The target was a fibronectin type-III domain-containing protein from Chondrichthyes.

Target sequence: HCYLTRLLFLHPEPPDTPTNVQLSVTSSTSLTVTFEEPLCVNSAIVTRYKVEWSCHKDFTPLCGVIIMHNLSTLNCPITGLLTGKEYYIRVSAANMKGWGAPQASTPPFAAPSSE

Starting nanobody (VHH) binder, numbered sequentially along the chain: QVQLVESGGGSVQAGGSLRLSCAASGNTSSIGFMGWFRQAPGKEREGVAALLTGEGDTYYADSVKGRFTVSLDNAKNTVYLQMNSLKPEDTALYYCAAQRRSDTYYFFNEAYFDYWGQGTQVTVSA

The two are predicted to dock like this:
């Protein structure tokens, strides 16, 4: 579907959202997000991912960012977080044309906690 | 080693504008994230605005969004904070701070900033 339309025009655009963006608690001060590649990379190779987190549902302001250049594992620990504080996470992919739209995690937020 | 020197502080009436500068020197290629914190009297130091030096993305605290703009002049290794529509509650000591180049940046958690300037005072009178 997306390949046929985009390939015919040869117009690279930023990638679609990452898929299957899952959020889990991994310690009293850390969360981990895992995700999969976008369904459509829009005629250019994905070169990096951006993981952003915030204490606010609208991501304003952000609390931090991780830029992932190593694409062999789409598993991103987020450390240095406050125990019991709720964080929202979203992930974006980029190619040579820049960053695509972000995809929020499922569940939409989590708070680091000890087991 | 990196050194950060702020300038451009001063006194201004509410509604006015100021532009702060932060000149970086030393091993500036090792810097990946730069920004501004401020500390008002009797309050905790808080993040104001910051940018990724490589990507150029900018980030702002809610209290300054739409009024302040952070920018980078790579040729001069200088980060600017343009402050418009200033309010008395913007009165504070403003610090430039930077994180070393990494794949992870914490925007407004001061424990993760490796380099700090000495601060420049901004005073906004009613």

The structures and all effects on binding described here were computed predictions, not measurements.

In the first step, changing binder Asp57 to Arg in CDR2 gave a large predicted loss. Asp57 had formed a salt bridge with target Lys50, whereas the variant could not be placed on the target with confidence. Reversing the charge presumably turned an attraction into a repulsion. The starting design remained the parent sequence.

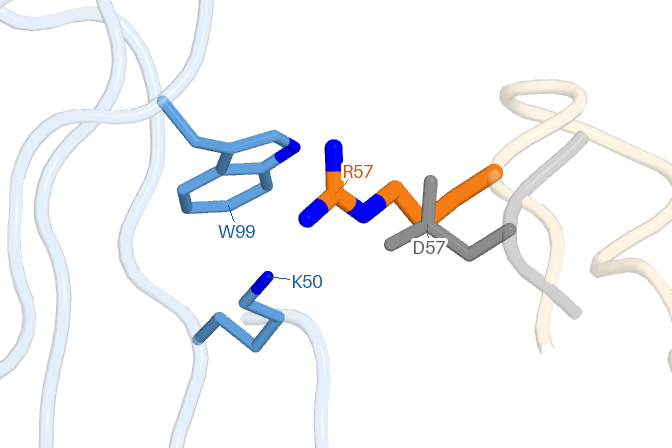
Binder Asp57 to Arg beside target Lys50 and Trp99, with the old side chain in gray, the new one in orange and target residues in blue. Here and below, any dashes link polar atoms that lie close in one sampled model; the text follows the consensus of the predictions, so the two can differ.

The change of Phe107 to Tyr, in the binder's CDR3, had a negative predicted effect and was dropped. Phe107 had lain against target Leu62, Cys63, Gly64 and Val65, with a main-chain hydrogen bond to Cys63. The variant had no reliable pose, but one inference was that this largely nonpolar surface poorly accommodated an added hydroxyl.

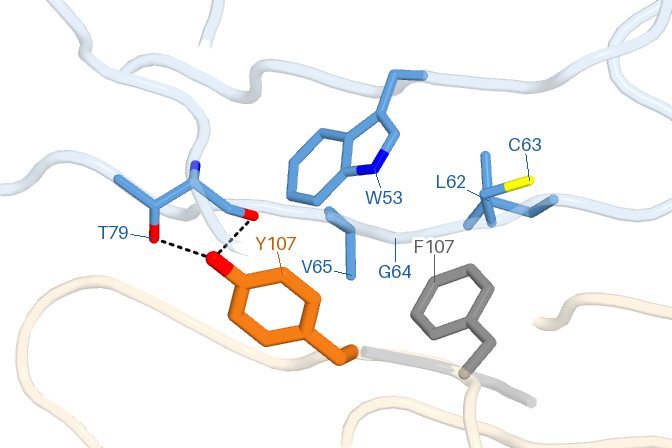
Binder Phe107 to Tyr, with target Trp53, Leu62 to Val65 and Thr79.

Combining binder Leu52 to Lys (CDR2) with Tyr105 to Thr (CDR3) produced a large predicted loss. Leu52 had only grazed target Val65, while Tyr105 had both packed against that residue and hydrogen-bonded to it through the backbone. No dependable binding mode emerged. Either a charge near the valine or the removal of an aromatic ring could have been responsible, and neither change was kept.

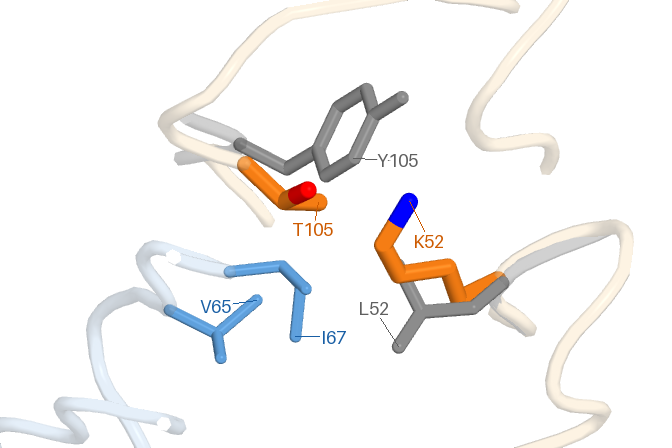
Binder Leu52 to Lys and Tyr105 to Thr near target Val65 and Ile67, with the variant overlaid on the earlier pose.

For Ala111 to Lys, in the binder's CDR3, the predicted effect was strongly positive. Neither residue made a persistent contact with the target, so direct interactions did not explain the result. An influence on loop conformation or overall charge was possible. This variant became the parent sequence.

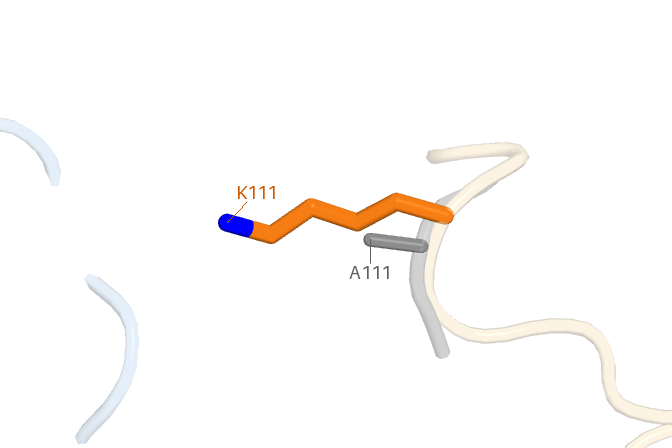
Binder Ala111 to Lys, with no target residue near enough to be drawn.

The next step paired binder Asp57 to Met with Tyr105 to Leu and led to a large predicted loss. Met57 rested against target Trp99 in place of the salt bridge to Lys50. Leu105 merely brushed target Val65, Ile66 and Ile67, without the earlier backbone bond to Val65. Binder Tyr59 gained contact with Val65, but nonpolar packing apparently did not make up for the missing polar interactions. The pair was discarded.

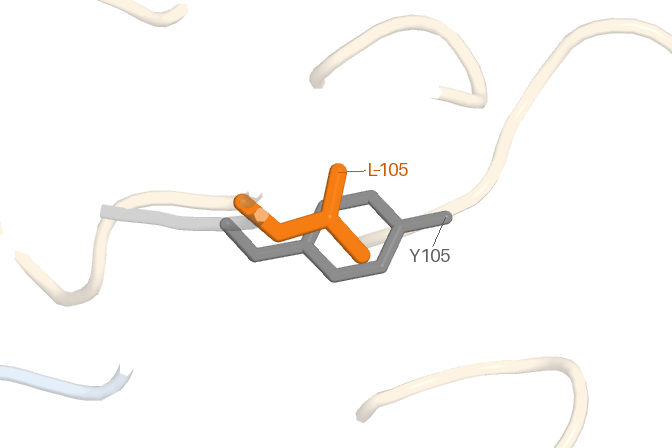
Binder Tyr105 to Leu, with the old binder overlaid on the new pose and no target residue within drawing range.

Binder Leu52 to Pro together with Tyr106 to Phe had a strongly negative predicted effect and was not retained. Tyr106, in CDR3, had packed against target Trp53 and Thr79 and made hydrogen bonds to Thr79, including to its backbone. The variant's placement was uncertain. Phenylalanine lacks the hydroxyl for such bonds, but proline could also have distorted CDR2 where Leu52 had skimmed target Val65.

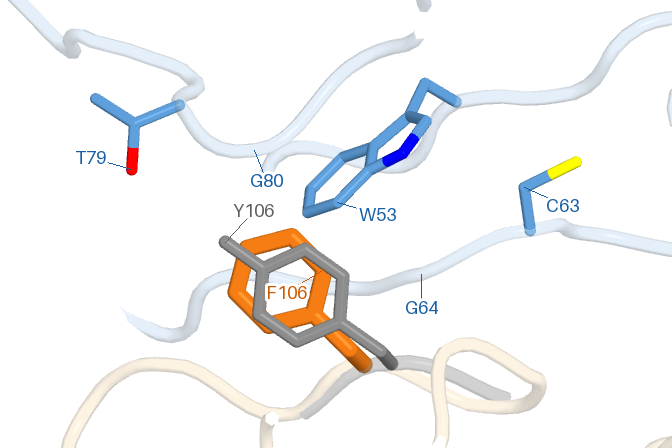
Binder Tyr106 to Phe among target Trp53, Cys63, Gly64, Thr79 and Gly80.

Changing binder Tyr106 to Lys and Phe107 to Tyr brought a large predicted loss. In a shifted pose, Lys106 lay against target Ile66 instead of Trp53 and Thr79, and the backbone bond of residue 107 moved from target Cys63 to Val65. The binder picked up contacts with target Ile67 and His69 but lost its Tyr59 contact with target Leu62 and both CDR2 salt bridges, from Glu55 to target Arg48 and from Asp57 to target Lys50. The two CDR3 aromatics may have helped hold the loop in register. The parent sequence stood.

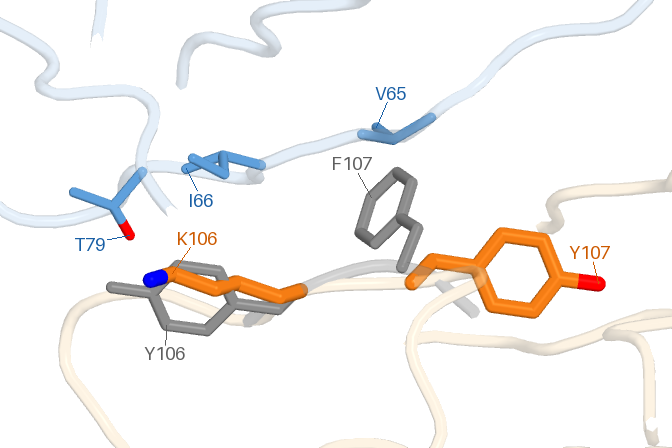
Binder Tyr106 to Lys and Phe107 to Tyr with target Val65, Ile66 and Thr79, the old binder overlaid on the new pose.

With binder Phe33 to Leu (CDR1) and Phe107 to Leu, the predicted effect was positive. Residue 33 had no stable target contact in either form. Leu107 preserved the packing along target Leu62 to Val65 and the backbone bond to Cys63, suggesting that a nonpolar side chain sufficed without a ring. Binder Leu52 also settled against target Val65, and binder Phe108 against target Pro61. The benefit could not be assigned to either change alone, and both entered the parent sequence.

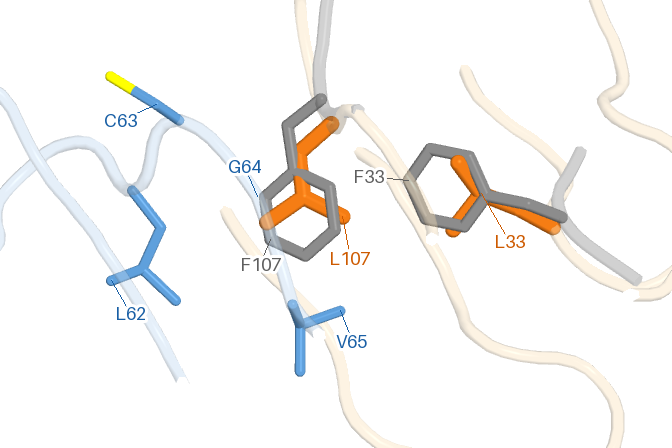
Binder Phe33 to Leu and Phe107 to Leu, with target Leu62, Cys63, Gly64 and Val65.

Binder Tyr105 to Phe combined with Tyr106 to Gly resulted in a large predicted loss. The binder docked differently, with Phe105 bonding to the backbone of target Ile67 instead of Val65 and leaning on target His69. Gly106 made only glancing contact with target Val65 and Ile66. Having no side chain, it could not replace the tyrosine's interactions with target Trp53 and Thr79, a plausible contributor to the outcome. Both tyrosines were retained.

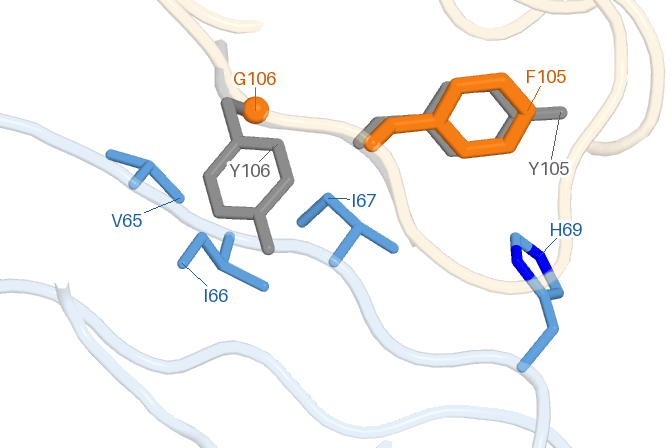
Binder Tyr105 to Phe and Tyr106 to Gly beside target Val65, Ile66, Ile67 and His69, the old binder overlaid on the new pose.

The single change of binder Tyr105 to Trp had a strongly negative predicted effect and was rejected. Trp105 left target Val65 to bond with the backbone of Ile67 and pack against Ile67 and His69. As the pose shifted, binder Glu55 and Asp103 bonded to target His69, binder Asp57 switched from target Lys50 to Arg48, and the Glu55 salt bridge and Leu52 packing disappeared. The bulkier ring may have fitted poorly in the original alignment.

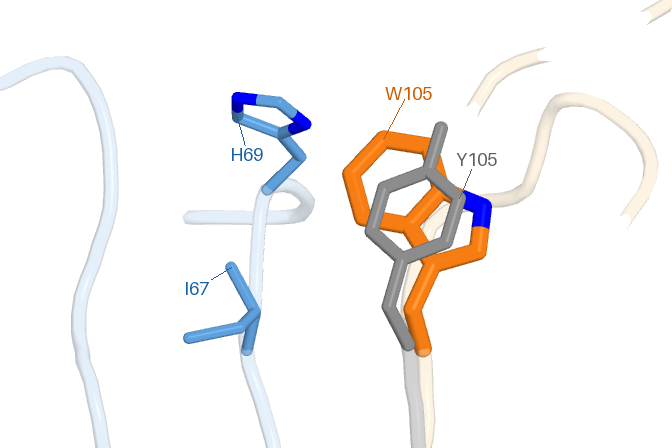
Binder Tyr105 to Trp with target Ile67 and His69, the old binder overlaid on the new pose.

Changing Phe108 to Tyr in the binder's CDR3 was predicted to be essentially neutral. Packing against target Pro61 gave way to light contact with Pro61, Leu62 and Cys63, and binder Leu107 lost touch with target Val65. The hydroxyl seemed tolerated without offering an advantage, so the parent sequence kept Phe108.

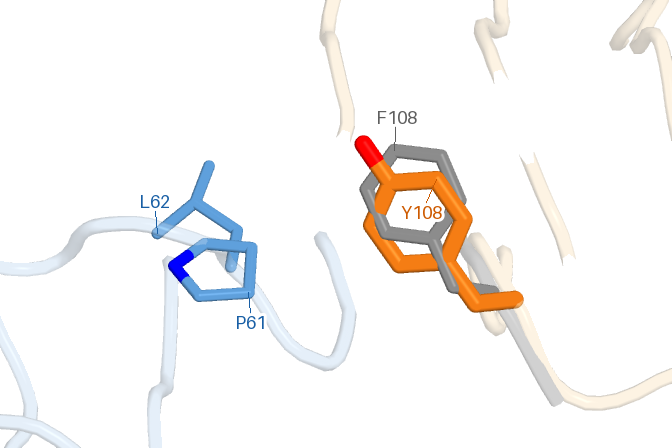
Binder Phe108 to Tyr next to target Pro61 and Leu62.

Binder Leu107 to Asn gave a predicted loss and was set aside. In a different pose, Asn107 lay against target Ile66, without the leucine's packing along Leu62 to Val65 or its backbone bond to Cys63. An amide is similar in size to the leucine side chain, so polarity was the likelier cause.

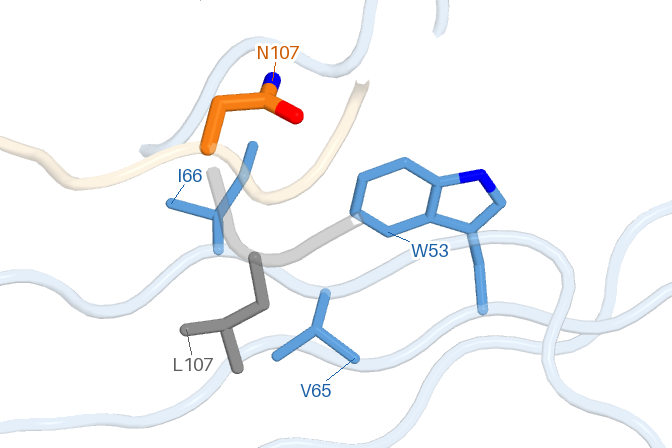
Binder Leu107 to Asn with target Trp53, Val65 and Ile66, the old binder overlaid on the new pose.

For Tyr59 to Leu in the binder's CDR2, there was no appreciable predicted effect. Tyr59 had rested on target Leu62, whereas Leu59 only approached target Lys50 and Val65 in a shifted pose. Binder Glu55 traded target Arg48 for His69, binder Asp57 traded target Lys50 for Arg48 and Trp99, and binder Leu52 left target Val65. Similar rearrangements had accompanied a predicted loss earlier, so these contacts did not explain the outcome. Tyr59 was kept.

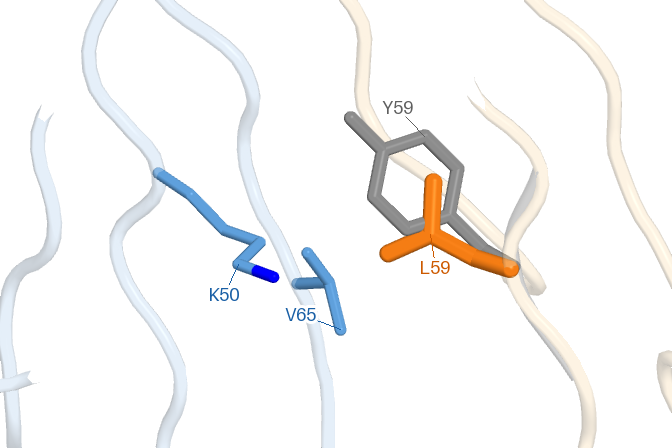
Binder Tyr59 to Leu near target Lys50 and Val65, the old binder overlaid on the new pose.

Changing Phe113 to Tyr in the binder's CDR3 yielded a predicted gain. Neither ring engaged the target consistently, which left the contacts unable to account for it. The hydroxyl may have acted indirectly through the loop's own structure. Tyr113 was carried into the parent sequence.

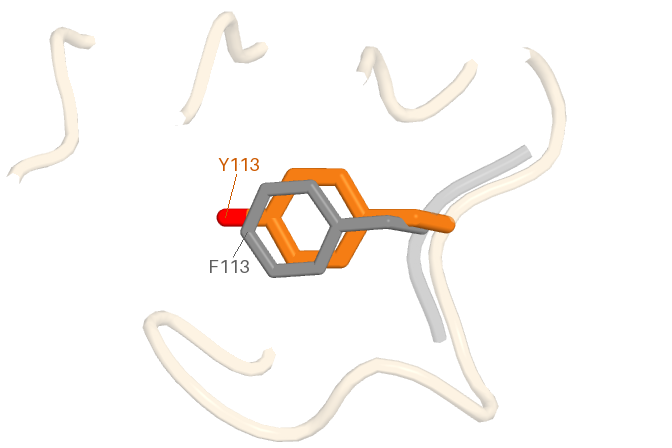
Binder Phe113 to Tyr, with no target residue close enough to be shown.

Binder Asp103 to Glu, also in CDR3, left predicted binding about the same and was not adopted. Both residues formed the same main-chain hydrogen bond with target Ile67. Because that bond did not involve the side chain, lengthening the acid by one carbon probably mattered little.

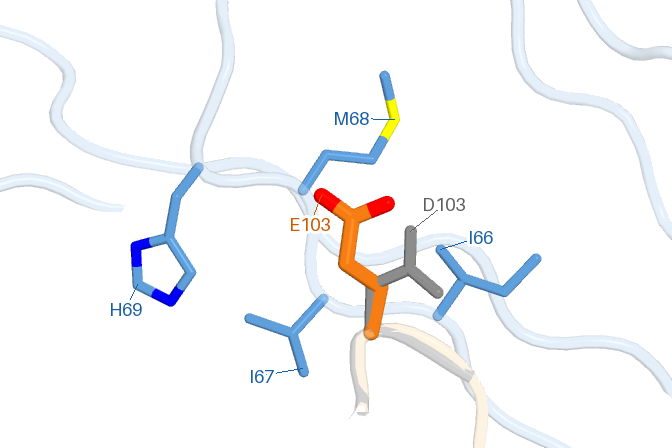
Binder Asp103 to Glu alongside target Ile66, Ile67, Met68 and His69.

The predicted effect of binder Leu107 to Asp was negative. Asp107 contacted target Val65 and bonded to its backbone, giving up the bond to Cys63 and the broader packing. In the shifted pose, binder Leu52 and Glu55 moved to target His69, with Glu55 leaving Arg48 and Trp99, while binder Asp57 paired with target Arg48. As with tyrosine and asparagine, a polar group appeared ill suited to this site, and Leu107 stayed.

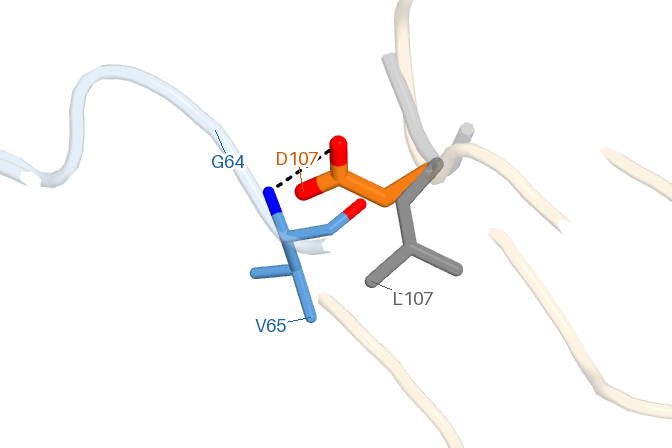
Binder Leu107 to Asp with target Gly64 and Val65, the old binder overlaid on the new pose.

A step changing binder Glu55 to Gln gave a predicted loss and was not carried forward. Glu55 had packed against target Arg48 and Trp99, forming a salt bridge with the first and a hydrogen bond with the second. Gln55 was only loosely in contact with target Ile67, His69 and Trp99. Since the two side chains are nearly the same shape, the negative charge seemed to be what mattered.

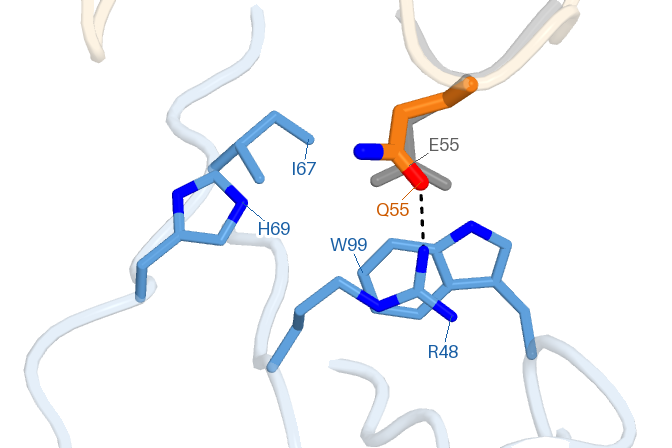
Binder Glu55 to Gln among target Arg48, Ile67, His69 and Trp99.

Binder Glu55 to Ile together with Asp103 to Asn had a negative predicted effect. Ile55 still packed against target Trp99 but could form neither the hydrogen bond to it nor the salt bridge to Arg48. Asn103 retained the backbone bond to target Ile67. This pointed toward position 55, although the two changes were not tested separately. The parent sequence was unchanged.

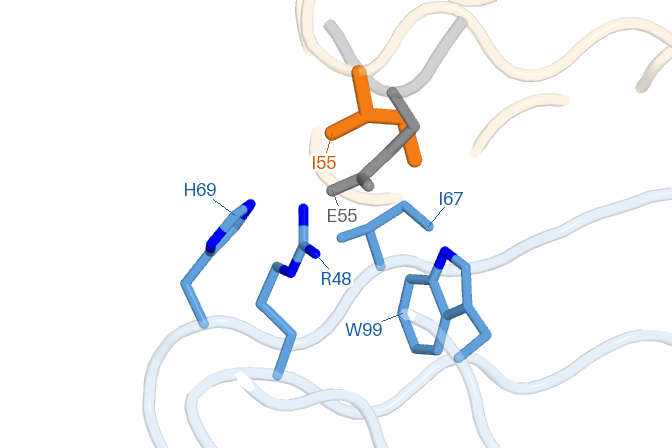
Binder Glu55 to Ile among target Arg48, Ile67, His69 and Trp99.

The best design overall carried Phe33 to Leu, Phe107 to Leu, Ala111 to Lys and Phe113 to Tyr. It showed a large predicted gain over the start and a confidently modelled interface.

Final sequence: QVQLVESGGGSVQAGGSLRLSCAASGNTSSIGLMGWFRQAPGKEREGVAALLTGEGDTYYADSVKGRFTVSLDNAKNTVYLQMNSLKPEDTALYYCAAQRRSDTYYLFNEKYYDYWGQGTQVTVSA

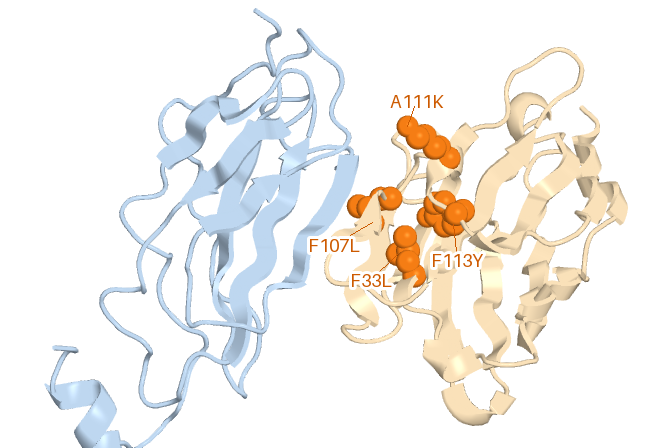
The final complex, with the target in pale blue, the binder in pale orange and the side chains that differ from the start as orange spheres.

Overall, the predictions favored a CDR3 aligned along the target strand, with backbone bonds from binder residues 103, 105 and 107 to target Ile67, Val65 and Cys63, respectively. Position 107 called for a nonpolar side chain, leucine or phenylalanine. Tyrosine was favored at 105, against target Val65, and at 106, where it reached target Trp53 and Thr79, although 106 was only ever changed alongside another residue. In CDR2, the predictions favored acids at 55 and 57, facing target Arg48 and Lys50.

Supporting contacts came from binder Leu52, Tyr59, Asp62, Thr104 and Phe108, against target Val65, Leu62, Thr60, Ile66 and Pro61, respectively. Binder positions 59, 103 and 108 each tolerated a substitution, while Lys111 and Tyr113 gave predicted gains without steady target contact. The changes to avoid were removing or reversing the CDR2 charges, placing a polar group at 107, and replacing either tyrosine at 105 or 106.